# A nanobody against a hemerythrin HHE cation-binding protein

Let's begin with the surface our nanobody covers: a helical patch on the hemerythrin HHE cation-binding protein of Acidiferrobacter. One stretch displays a proline, a leucine and a histidine, and its neighbour offers small alanines among charged side chains.

Here is the target: MRIGEKGERGGPGFDDPLGLLAACHERIQGHCATLVRLAAHVRIHGGDGEARVAAARVHHYFAQAGRWHHEDEERDLAPLLGHHGDPALTALVARLMTEHRALEQAYASLEPVLRALPAAPGDVPIEPYVSLMRAHMAAENTMLLPRARALLAPSEITALGRAMAARRGVTIPGP

And here is the starting nanobody: QVQLVESGGGLVQPGRSLRLSCAASGYTVRDYAMAWYRQAPGKQRELVASILAVDFTKYADSVKGRFTISRDNGKNTVYLQMNSLKPEDTAVYYCNVFFGRYWGQGTQVTVSS

Every effect on binding is a computed judgement of a predicted structure, with nothing measured. Numbering is sequential along each chain and follows no antibody scheme. At each step, a script changes the current lead, our best nanobody so far.

## 1. Phe98Arg

We start in CDR3 with Phe98Arg, and the modelled interaction gets much weaker. The phenylalanine rests against the target's Pro79, whereas the arginine variant cannot be placed reliably. A charged group is probably a poor partner for that nonpolar ring.

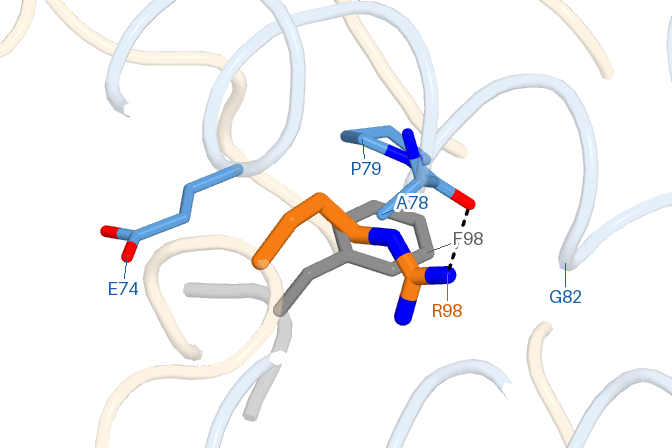
Phe98Arg, with the old side chain gray, the new one orange, and target residues including Ala78, Pro79 and Gly82 blue. Each close-up shows one of several predicted models, with close polar atoms joined by dashes; some don't hold up in repeat predictions, and the text doesn't count them.

## 2. Leu52Phe/Lys58Asn

In CDR2, Leu52Phe/Lys58Asn weakens the modelled interaction sharply. Leu52 touches the target's Leu80, while Lys58 meets its His83 and forms a salt bridge with its Glu156. The variant has no dependable placement, and either change could be responsible.

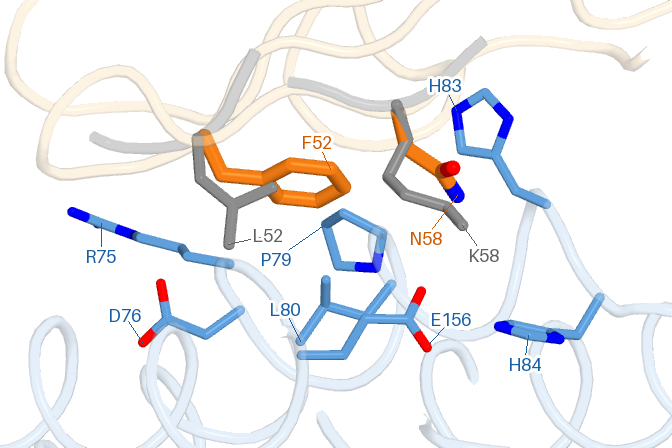
Leu52Phe/Lys58Asn laid onto the earlier pose, near target Leu80, His83 and Glu156.

## 3. Phe99Val

With Phe99Val in CDR3, the modelled interaction gets weaker. The ring reaches the target's Ala78, Val93, Ala94 and Met97, but valine only grazes Ala78 and Pro79. Losing that nonpolar contact, with little gained in return, may be the cost.

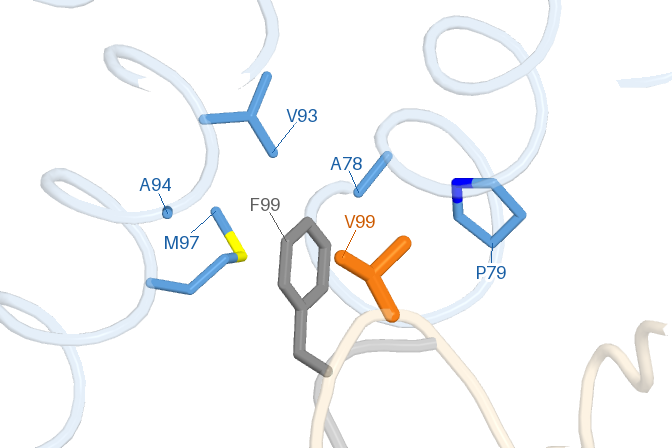
Phe99Val beside target Ala78, Val93, Ala94 and Met97.

## 4. Tyr59Ser

With Tyr59Ser in CDR2, the modelled interaction gets stronger, and this becomes the current lead. Both side chains merely brush the target's His83, and the binder's Phe99 loses touch with target Ala94. The contacts don't explain the gain.

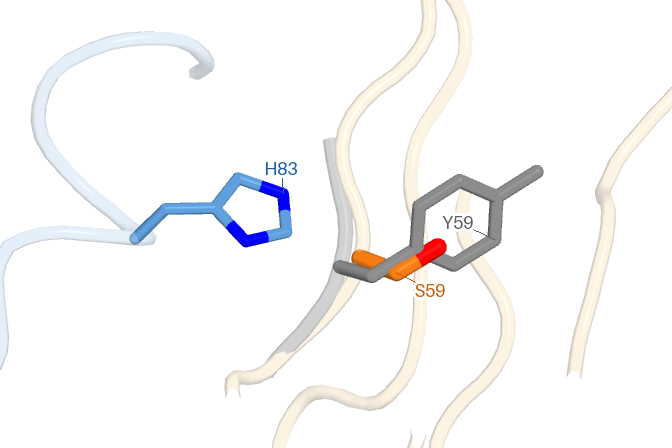
Tyr59Ser beside target His83.

## 5. Ser50Gln

Next comes Ser50Gln, which leaves the modelled interaction far weaker. This CDR2 serine lies against the target's His83 and hydrogen-bonds to it. Glutamine can make hydrogen bonds too, but may be too long here, and the binder's position becomes uncertain.

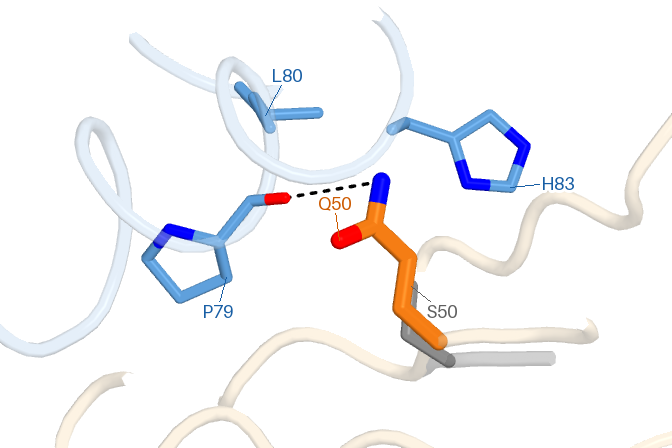
Ser50Gln near target Pro79, Leu80 and His83.

## 6. Ser50Gly

What about Ser50Gly? The modelled interaction gets much weaker, again without a settled pose. Glycine has no hydroxyl to offer the target's His83, so these two steps suggest a need for a short polar side chain.

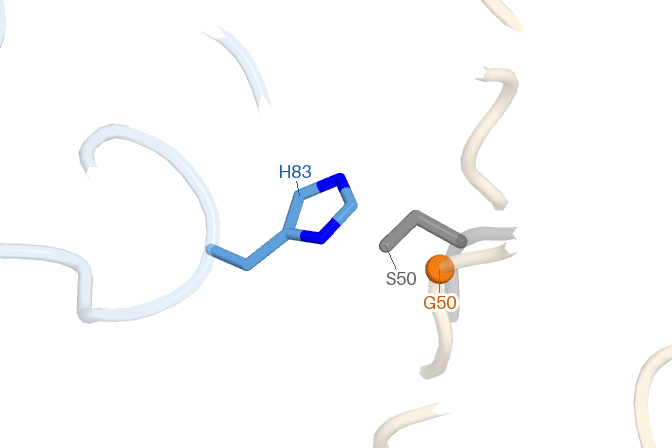
Ser50Gly facing target His83.

## 7. Ser50Thr/Val54Ile

Ser50Thr/Val54Ile strengthens the modelled interaction, and we carry both changes forward. Threonine keeps the hydrogen bond and contact with the target's His83. Further along CDR2, isoleucine retains valine's contacts with target Arg162 and Ala163 and adds Ala159. That extra reach plausibly helps, though we can't divide the credit.

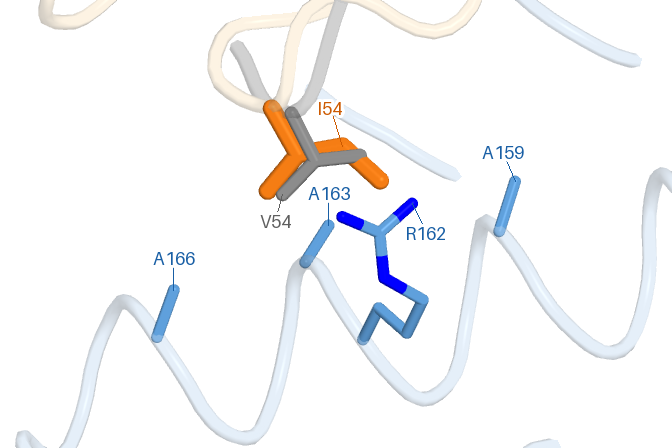
Val54Ile against target Ala159, Arg162 and Ala163.

## 8. Tyr32Phe/Ser59Arg

After Tyr32Phe/Ser59Arg, the modelled interaction is much weaker. Locally, little moves: the CDR1 ring still meets the target's Arg75, and binder position 59 still skims His83. Elsewhere, the binder's Phe98 leaves target Pro79, and binder Arg101 approaches the target's own Arg101. Lost packing and charge repulsion may both contribute.

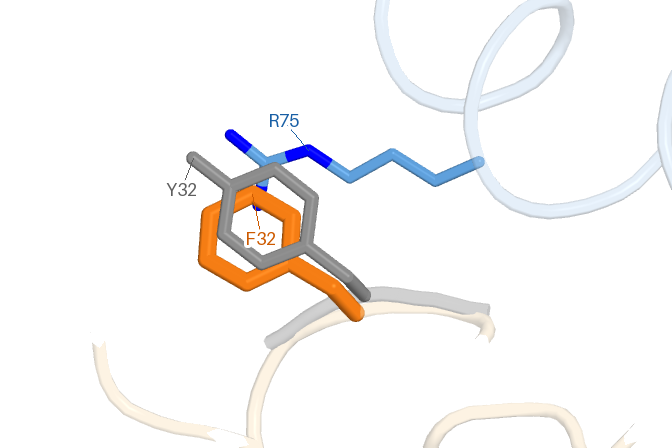
Tyr32Phe beside target Arg75.

## 9. Phe56Glu

Phe56Glu greatly weakens the modelled interaction. This CDR2 ring spans the target's Leu80, Ser155, Glu156 and Ala159, and with glutamate no convincing pose emerges. Trading a broad nonpolar surface for a negative charge beside Glu156 is the likely problem.

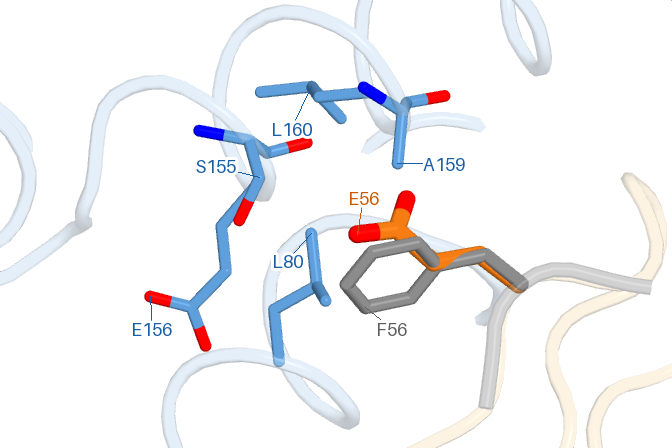
Phe56Glu laid onto the earlier pose, among target Leu80, Ser155, Glu156 and Ala159.

## 10. Thr50Ser/Ile54Ala/Lys58Leu/Phe99Ala

Now we take Thr50Ser/Ile54Ala/Lys58Leu/Phe99Ala, and get a far weaker modelled interaction. The alanines shorten side chains that reach the target around Ala163 and Met97, leucine cannot form the salt bridge to Glu156, and serine removes a methyl near His83. With the pose uncertain, we can't single out a cause.

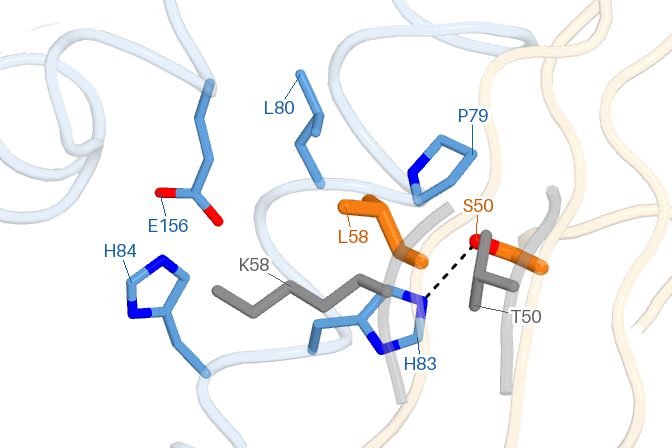
Lys58Leu/Thr50Ser near target Pro79, His83 and Glu156.

## 11. Tyr32Asp/Leu52Arg/Phe56Tyr/Phe98Gln

Under Tyr32Asp/Leu52Arg/Phe56Tyr/Phe98Gln, the modelled interaction weakens steeply. The original residues, drawn from all three loops, cover the target's Arg75, Pro79 and Leu80. Every replacement is more polar, which may be why the variant finds no clear seat on this surface.

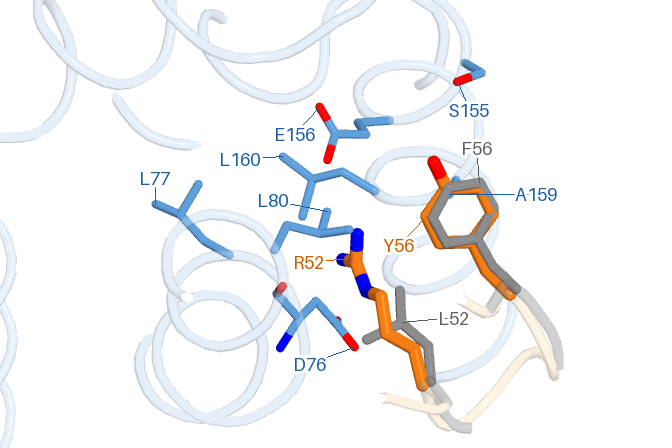
Phe56Tyr/Leu52Arg laid onto the earlier pose, near target Asp76, Leu80 and Glu156.

## 12. Lys58His

Lys58His alone makes the modelled interaction much weaker. Lysine lies along the target's His83 and pairs with Glu156, while the histidine variant has no trustworthy pose. Shorter, stiffer and mostly neutral, histidine probably supplies neither the charge nor the flexible packing.

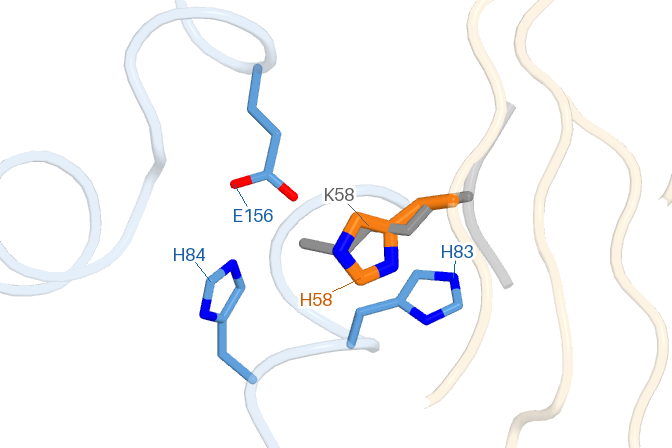
Lys58His beside target His83, His84 and Glu156.

## 13. Ala53Ile/Lys58Met/Phe99Gly/Arg101Lys

Now we take Ala53Ile/Lys58Met/Phe99Gly/Arg101Lys, and the modelled interaction gets stronger. All four changes enter the current lead.

In CDR2, Ile53 reaches the target's Ala163, where alanine has no lasting contact. Met58 gives up the salt bridge but lies across target Pro79, Leu80 and His83, a plausible home for a flexible nonpolar chain. In CDR3, Gly99 loses the phenylalanine's contacts, while neighbouring Phe98 gains target Ala78 and Gly82. Binder position 101 holds no regular contact before or after. Better packing may outweigh the losses, but no single change can claim the gain.

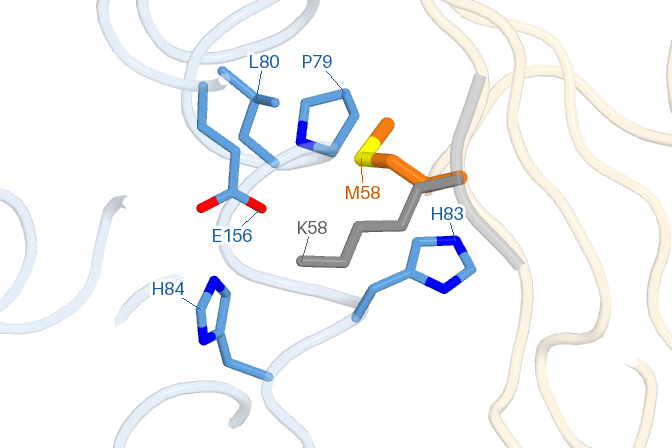
Lys58Met among target Pro79, Leu80, His83 and Glu156.

## 14. Ala33Glu/Met58Val

A much weaker modelled interaction follows Ala33Glu/Met58Val. Ala33, in CDR1, and Met58 both touch the target's Pro79, and the variant can't be positioned with confidence. Glutamate may crowd the proline with a charge, valine may fall short of methionine's contacts, or both.

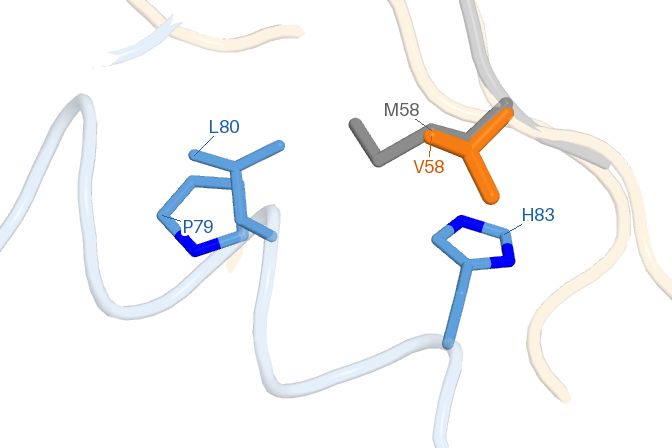
Met58Val laid onto the earlier pose, near target Pro79, Leu80 and His83.

## 15. Thr50Ser/Met58Lys

Thr50Ser/Met58Lys restores two starting residues, and the modelled interaction weakens. Serine keeps the hydrogen bond to the target's His83. Lysine regains the salt bridge to target Glu156 but gives up Pro79 and Leu80, and the binder's Leu52 also loses Pro79. The bridge apparently doesn't repay the lost packing.

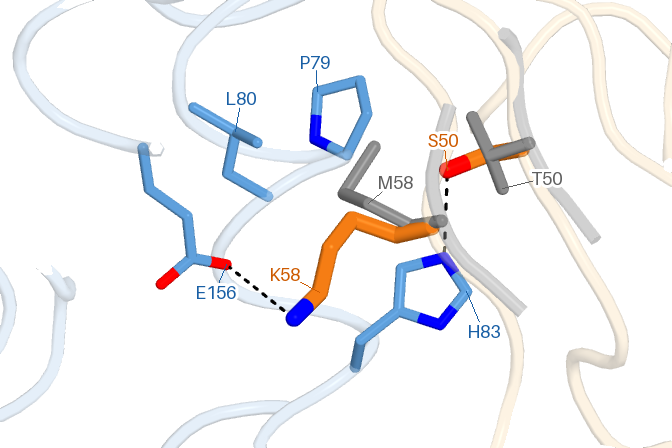
Met58Lys/Thr50Ser beside target Pro79, Leu80, His83 and Glu156.

## 16. Ile54Ala/Met58Lys

For Ile54Ala/Met58Lys, the modelled interaction comes out weaker. Alanine keeps the target's Arg162 but loses Ala159 and Ala163, and lysine again trades Pro79 and Leu80 for Glu156. Both returns to lysine point toward methionine, although each comes with a second change.

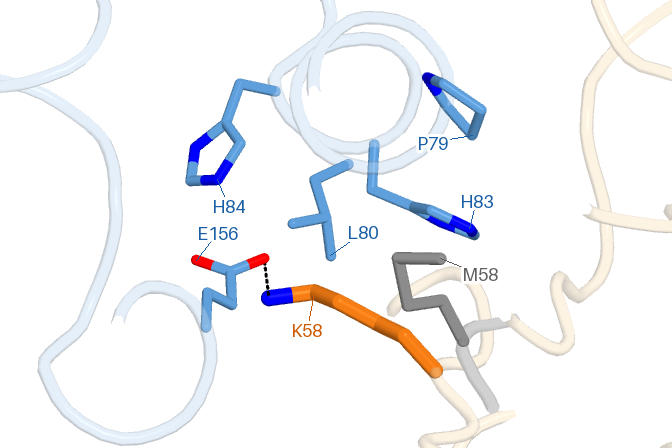
Met58Lys near target Pro79, Leu80, His83 and Glu156.

## 17. Asp31Glu/Phe98Tyr

Asp31Glu/Phe98Tyr leaves the modelled interaction about the same, so the current lead stays. Position 31, in CDR1, hydrogen-bonds to the target's Arg75 through the backbone, which either residue can do. Tyrosine keeps target Ala78 and Pro79, loses Gly82, and adds a hydrogen bond to Ala78's backbone, seemingly an even exchange.

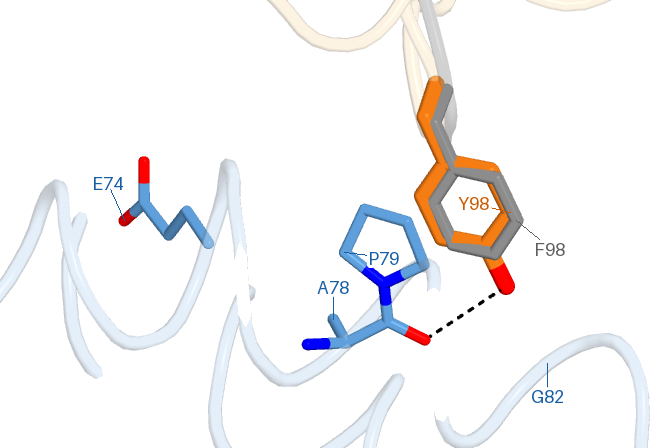
Phe98Tyr against target Ala78, Pro79 and Gly82.

## 18. Thr50Glu/Ile53Val

With Thr50Glu/Ile53Val, the modelled interaction gets far weaker. Thr50 hydrogen-bonds to the target's His83 and Ile53 touches its Ala163, but the variant's placement is unresolved. Glutamate may be too long, as glutamine seems to be, though the shorter valine could also matter.

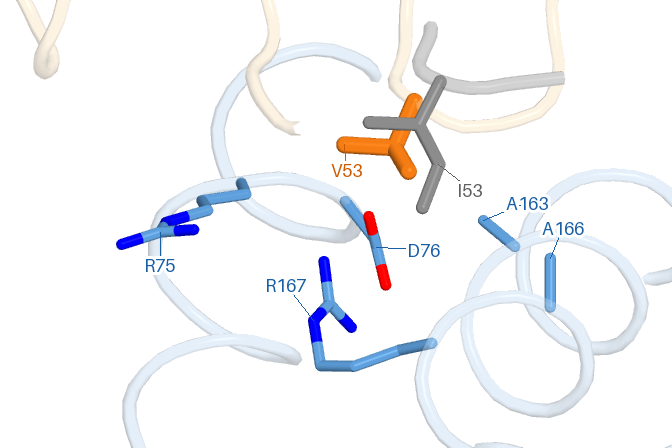
Ile53Val laid onto the earlier pose, near target Ala163, Ala166 and Arg167.

## What this target wants

The best design is the one from step 13, and its modelled interaction is much stronger than the starting nanobody's. It carries Ser50Thr/Ala53Ile/Val54Ile/Lys58Met/Tyr59Ser/Phe99Gly/Arg101Lys.

Here is its sequence: QVQLVESGGGLVQPGRSLRLSCAASGYTVRDYAMAWYRQAPGKQRELVATILIIDFTMSADSVKGRFTISRDNGKNTVYLQMNSLKPEDTAVYYCNVFGGKYWGQGTQVTVSS

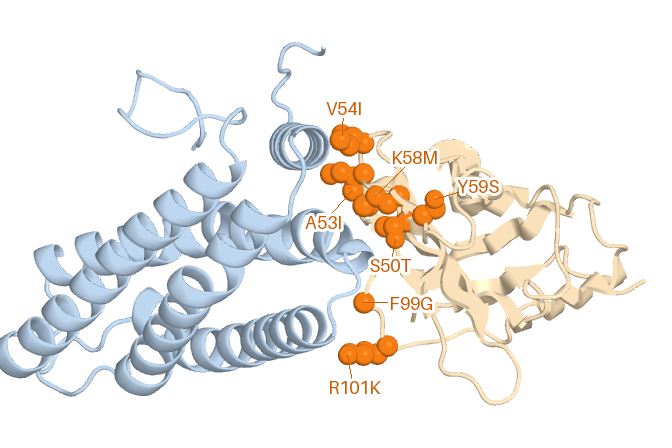
The final complex, with the target pale blue, the binder pale orange, and side chains that differ from the start as orange spheres.

The predictions favor nonpolar cover over the target's Pro79 and Leu80. The binder supplies it with a small Ala33, an aliphatic Leu52, a flexible Met58 and aromatic rings at 56 and 98, with tyrosine also tolerated at 98. At binder position 50, they favor a short hydroxyl side chain, threonine or serine, to hydrogen-bond with target His83.

Around that core, binder isoleucines at 53 and 54 cover the helix bearing target Ala163. The binder's Asp31 and Tyr32 meet target Arg75, and framework Leu47 meets target Gly82 and His83. Serine is favored over tyrosine at binder position 59 for no evident reason, and the ring at 99 appears dispensable when packing grows elsewhere.

The predictions argue against charged replacements for the rings at 56 and 98, glycine or long side chains at 50, and histidine at 58. On this surface, they lean toward well-fitted nonpolar contact around a short hydrogen-bonding side chain, even at the price of a salt bridge.